User: How does a small helical binder cover a site where greasy side chains lie among charged and polar ones, which need partners once water is pushed aside? The target is a HEPN domain protein from Sporomusaceae.

Target: MVDTKDYLQWLAKAENDLKAAKLILAGEQLYDISAFHCQQCVEKALKAYVLYHEGIIMETHSLPRLNQRCAKHDHTFLSFADSLHILNSFYIETRYPAVDELIVTRANAESAVDVANRVLEYVKNSLNA

Starting minibinder: MLKFMDRDLRGVARFYKKVLKRENLSPEKKERAKEVLREYVRDYAEDEGDEGLEDLVDEYLEE

In silico complex, binder last:
């Protein structure tokens, strides 16, 4: 487990995931791993937010649950809810099917990058990071 | 090699190895994925101060 007492390390790792998502956004057969990095970026950003405000690290991968927890501190997080349900579905789809035929389009991956960027920047600004 | 990585890095490395085994992935896209993973791991190692992680991931990918 990464250092669980330092929200800045969680944010730095979130930034690393977003960077990877953008770099691997390079064509068919790679869009799903770009979306995976976007999900990871948001998960880490929201965990950093909760760690900052509550001193705990939530042990979930569910973006809706993390976002709902963040919304208790700042209702603006509710504006991300629909986008994060979609992003969470891409992660679950990748894990859930027995066959590896999750198709992530370029539009899906580009939208995921936009969502991850907006959430990460919102969290960073909120925490003065 | 995976057991020497933390949980988050293990998940990423495992996913990339699965991607690199795709039958129809072009050599150029395979190399792109390797380059991105190496950069991701380099950033990760810098944040953690763990200079051995890049070599561990490289060895894992070649297994």

Expert: It has to match both kinds of surface. Its first helix lies against target I33, F36 and H37, a loop passes target Q29, and its second helix follows the target from I24 to K13. All structures and binding effects here are predicted, not measured.

User: The first step is K18N, V36N and D47E. Binder K18 pairs with target D100, V36 rests on target A20, L23 and I24, and D47 hydrogen-bonds to target N16. What happens?

Expert: Computed binding holds level, so the start remains the working design. The D100 salt bridge goes, while N36 bonds to target A20's backbone and E47 meets target A12, perhaps compensating.

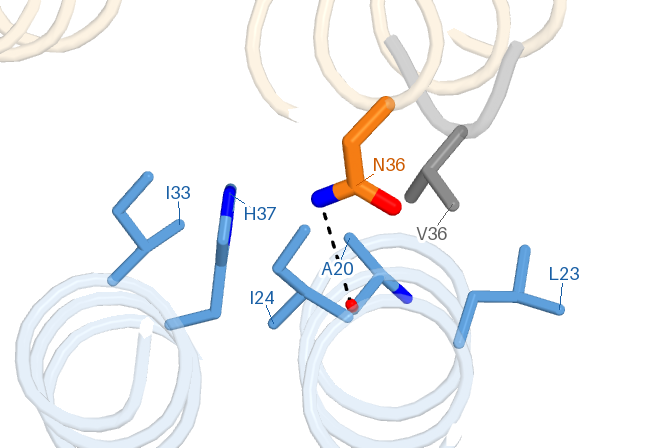
V36N near target A20, L23 and I24, with the old side chain gray, the new one orange and target residues blue. The close-ups each come from a single predicted structure, whose polar contacts are dashed; some don't hold up in repeat predictions, and the text doesn't count them.

User: What about F15Y, Y16F and A33S? Binder F15 contacts target D32, I33, F36 and T94, Y16 touches target I33 and hydrogen-bonds to H37, and A33 grazes target I24.

Expert: Computed binding goes down sharply, with no reliable pose. Adding one hydroxyl and removing another may upset the rings' fit, but no contacts are available to confirm it.

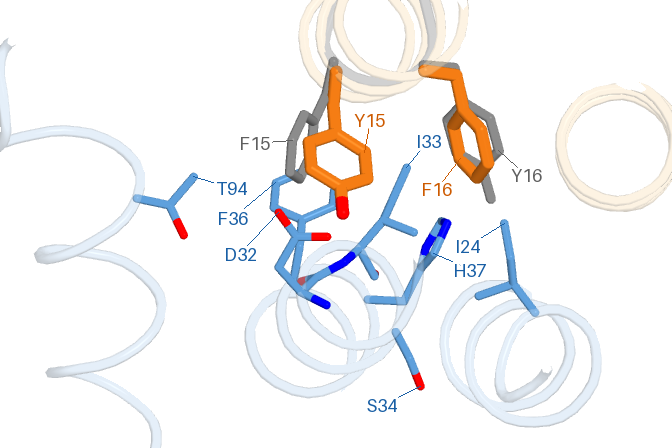
F15Y and Y16F overlaid on the earlier pose, near target I33, F36 and H37.

User: And G11R, at a first-helix position with no stable contact?

Expert: Computed binding is essentially unchanged, and the mutation is dropped. R11 hydrogen-bonds to target Q40 and H61 and pairs with E43, possibly just repaying the cost of immobilizing and dehydrating it.

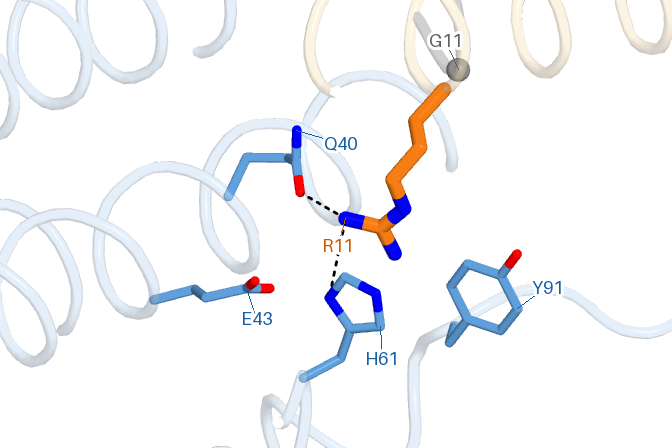
G11R near target Q40, E43 and H61.

User: Next come R22Q, Y40E and D47G. Loop residue R22 engages target Q29 and D32, and D47 bonds to target N16. Y40 lies against target N16, D17 and H37 and hydrogen-bonds to K44.

Expert: Computed binding goes far down, and the binder's placement becomes uncertain. Losing a ring and a salt bridge, or putting glycine in a helix, could each contribute.

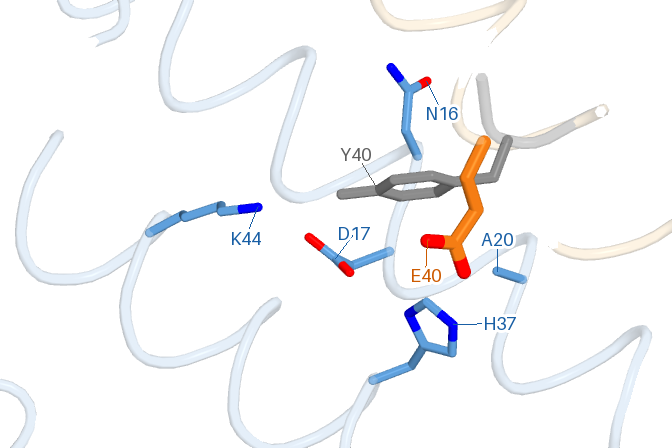
Y40E overlaid on the earlier pose, near target D17, H37 and K44.

User: How do D6G, R32D and Y40N fare? Besides that tyrosine, they replace D6, which has no lasting contact, and R32, which bonds to target L23's backbone.

Expert: Again computed binding goes down steeply without a dependable pose. The shorter side chains at 32 and 40 probably cannot reach the old partners.

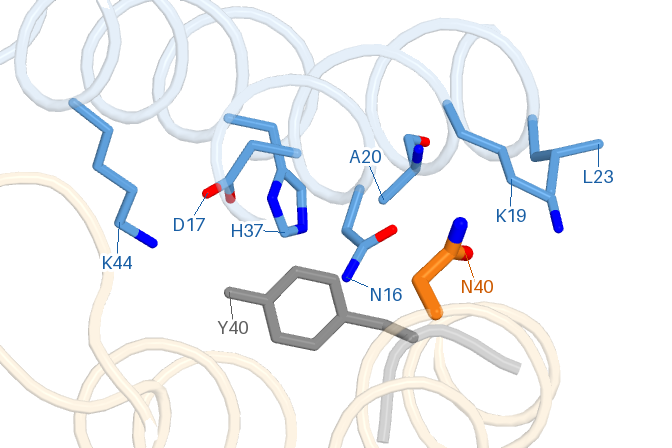
Y40N overlaid on the earlier pose, near target N16, D17 and H37.

User: What does D47L do alone, replacing the second helix's aspartate that bonds to target N16?

Expert: Computed binding goes up, and D47L enters the working design. Leucine settles against target A12 and K13, and its backbone bonds to Q9. The alanine and the lysine's hydrocarbon stem likely offer a small nonpolar patch.

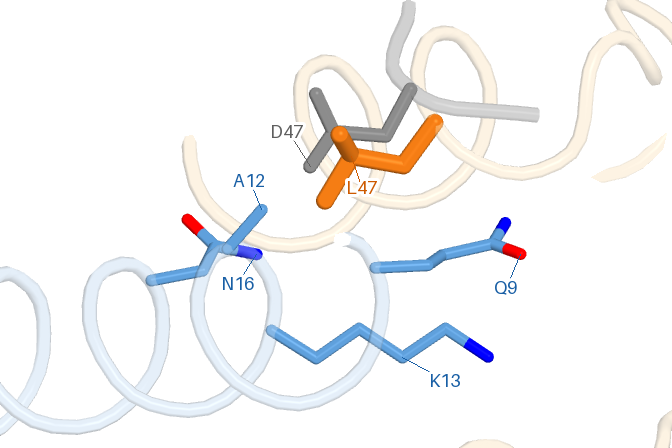
D47L near target Q9, A12 and K13.

User: And K29A? This lysine, early in the second helix, leans on target E28 and L30.

Expert: Computed binding stays about the same, so K29 remains. Alanine touches target Q29 and L30, and binder S26 gains bonds to Q29, suggesting the long side chain is dispensable.

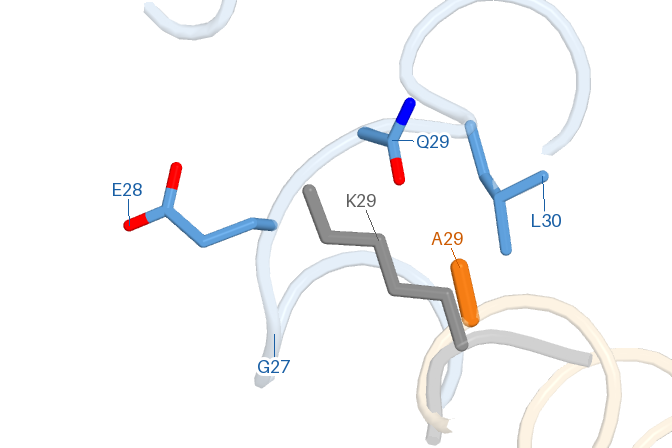
K29A near target E28, Q29 and L30.

User: What of R14K, R22Q and L47F? R14 has no regular partner, R22 holds target Q29 and D32, and L47 covers target A12 and K13.

Expert: They send computed binding far down. Q22 loses the arginine's contacts, while F47 still touches target A12 and K13 and adds N16. The lost salt bridge is a plausible cause, though the ring may also fit poorly.

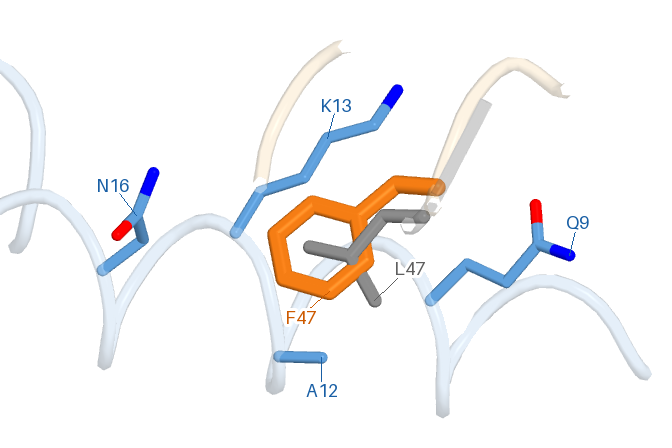
L47F near target A12, K13 and N16.

User: Then R7Q, V12Y and E23Q? Binder R7 bonds to target H61, V12 touches target F36, and E23 has no stable contact.

Expert: Computed binding goes down. Q7 lets go of target H61, while Y12 hydrogen-bonds to target D17, Q40 and K44. Those added contacts do not explain the decline, though crowding is possible.

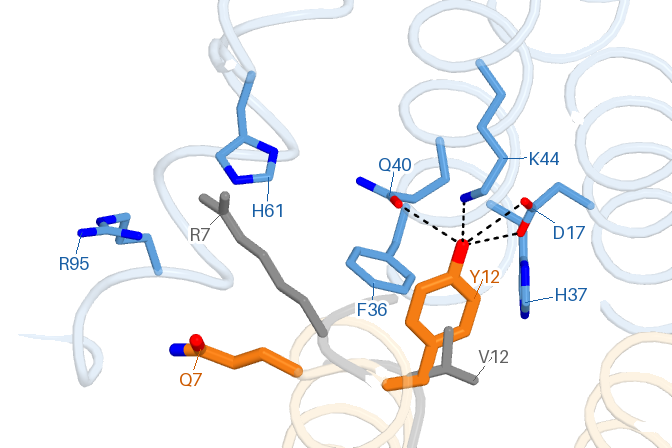
V12Y and R7Q near target F36, Q40 and H61.

User: How about R14Q, Y16F and Y44N? R14 is still unpartnered, Y16 bonds to target H37, and Y44 rests on target K13.

Expert: Computed binding goes down a long way, and the binder shifts. F16 keeps ring contacts without the hydrogen bond, and N44 leaves target K13 for K44. Either tyrosine may help hold the original alignment.

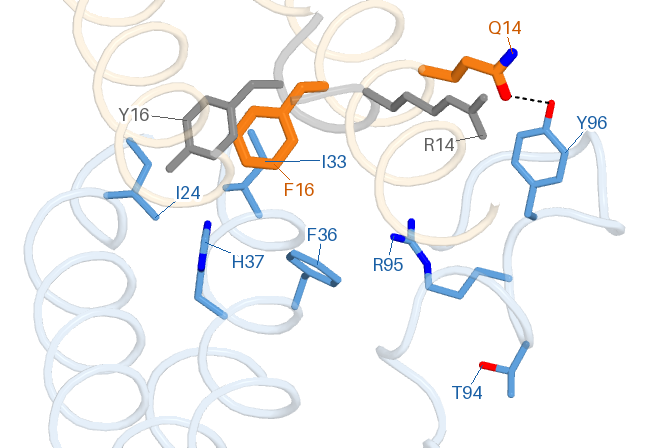
Y16F and R14Q near target I33, H37 and Y96.

User: Does R7E, reversing the charge beside target H61, matter?

Expert: Computed binding hardly moves, and R7 stays. Glutamate also bonds to target H61, so positive charge seems unnecessary here.

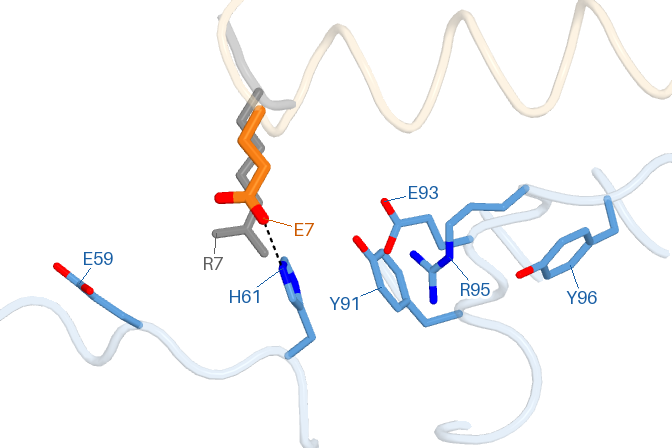
R7E near target H61.

User: And S26A, where the loop serine only brushes target Q29?

Expert: Computed binding is steady, so S26 stays too. A26 bonds to target Q29 through its backbone, which needs no hydroxyl.

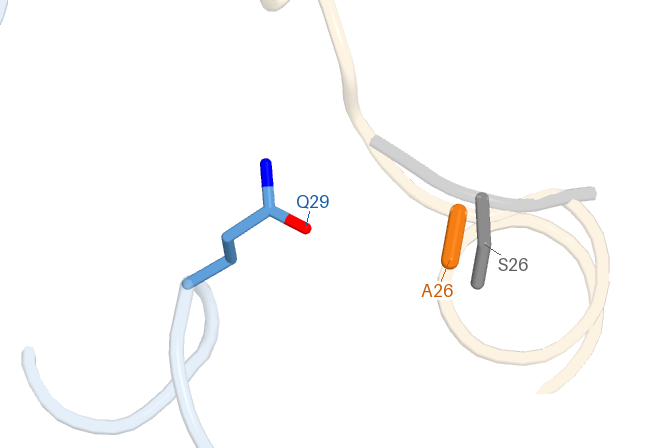
S26A beside target Q29.

User: What if G11R, K29A and D43N come together? G11 skims target F36, K29 touches target E28 and L30, and D43 pairs with target K19.

Expert: Computed binding goes up, and all three join the working design. R11 lies along target F36 and Y91 and bonds to Q40 and H61. A29 meets target Q29 and L30, and N43 trades the salt bridge for a hydrogen bond to target N16. The first two were neutral separately, but D43N is untested alone, so the gain may come from it or from the combination.

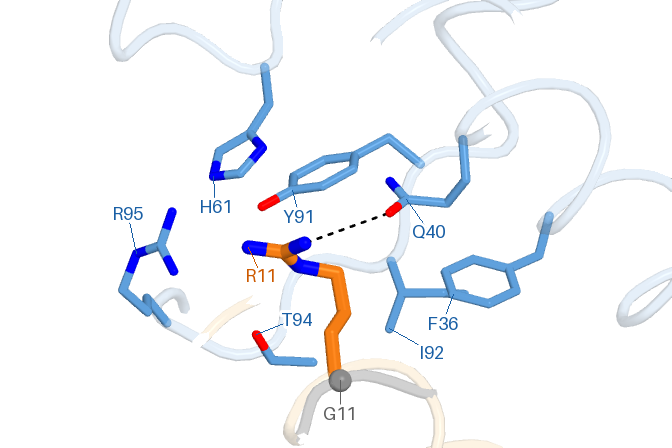
G11R near target F36, Q40, H61 and Y91.

User: Next are V36W, Y40Q and N43H, all in the second helix. V36 covers target A20, L23 and I24, Y40 spans target N16 to K44, and N43 bonds to target N16.

Expert: Computed binding goes down heavily. W36 loses target A20, Q40 of the binder misses target D17 and K44, and H43 touches target N16 without bonding. Tryptophan may be too bulky and glutamine too small.

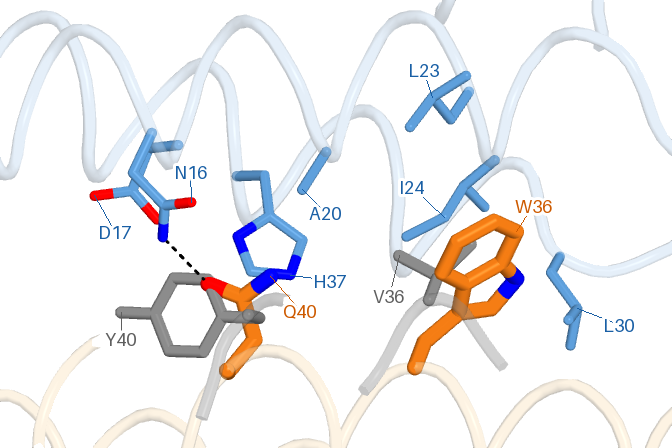
Y40Q and V36W near target N16, L23, I24 and H37.

User: What about D8S, V36L and L47A? D8 now pairs with target K44, V36 sits over target A20, and L47 covers target A12 and K13.

Expert: This step takes computed binding far down. S8 keeps only a hydrogen bond to target K44, L36 loses target A20, and A47 has no stable contact. Poorer nonpolar fit and the lost charge pair may both count.

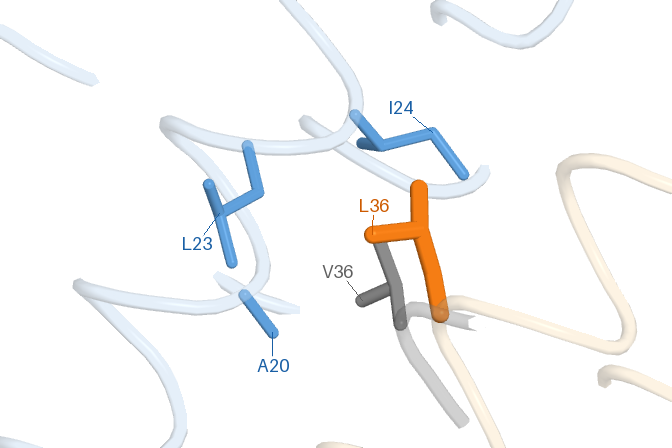
V36L near target A20, L23 and I24.

User: And V19E, Y40N and Y44V? V19 touches target I33, Y40 meets target N16, D17, H37 and K44, and Y44 lies on target K13.

Expert: Computed binding goes down. E19 brings negative charge near target D32, N40 keeps only a backbone bond to target N16, and V44 leaves target K13. Repulsion and lost aromatic surface are likely reasons.

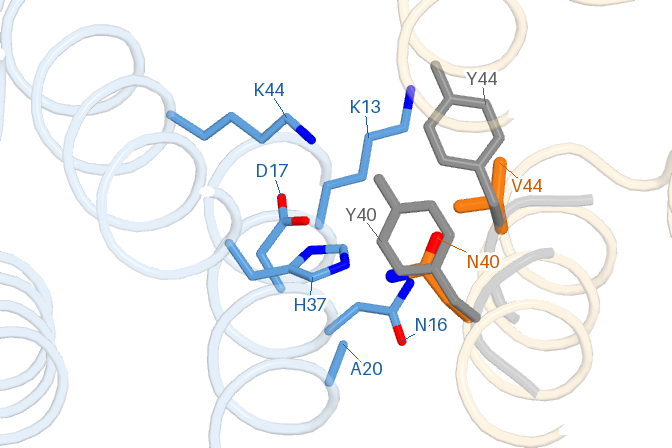
Y40N and Y44V near target K13, N16 and H37.

User: What follows from R11M, Y40K and E48F? R11 bonds to target Q40 and H61, Y40 has those same partners, and E48 engages target Q9 and K13.

Expert: Computed binding goes down sharply. M11 and F48 keep some packing but lose their polar bonds. K40 pairs with target D17 yet sits near target K44, whose like charge may offset that attraction.

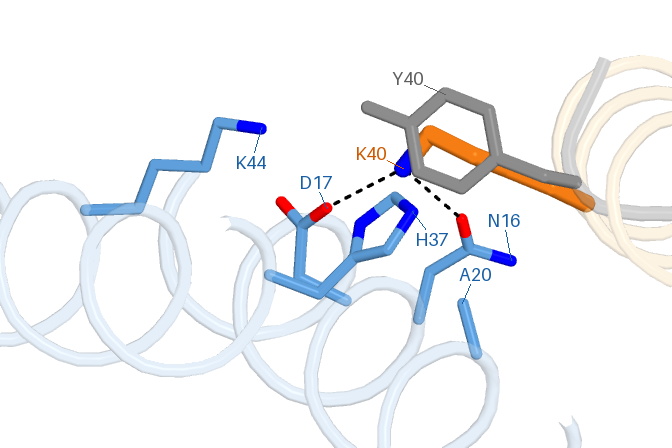
Y40K near target D17, H37 and K44.

User: Which design is best overall, and what does this target want?

Expert: The best carries G11R, K29A, D43N and D47L, and its computed binding is far above the start's.

Final design: MLKFMDRDLRRVARFYKKVLKRENLSPEAKERAKEVLREYVRNYAELEGDEGLEDLVDEYLEE

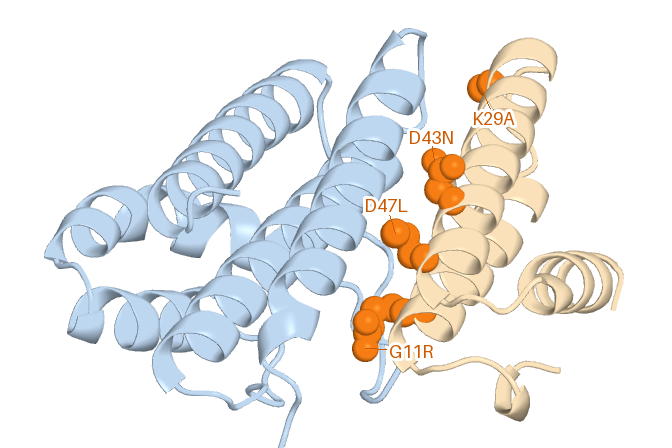
The final complex, with the target pale blue, the binder pale orange and the mutated side chains as orange spheres.

The predictions favor keeping binder F15, Y16 and Y40 as an aromatic core around target I33, F36 and H37, with compact V12, V19 and V36 alongside. Leucine at binder position 47 is the only gain traced to a single mutation. Around the core, they favor matched polar groups: R22 with target D32, E48 with target K13, D8 with target K44, R11 with target Q40 and H61, and N43 with target N16. Binder positions 7, 26 and 29 tolerate the changes tried.

They argue against replacing Y40, removing Y16's hydroxyl or R22's charge, enlarging V36, shrinking Y44 or L47, and placing like charges near target D32 or K44. These warnings come from combined mutations, so each one's share remains an inference.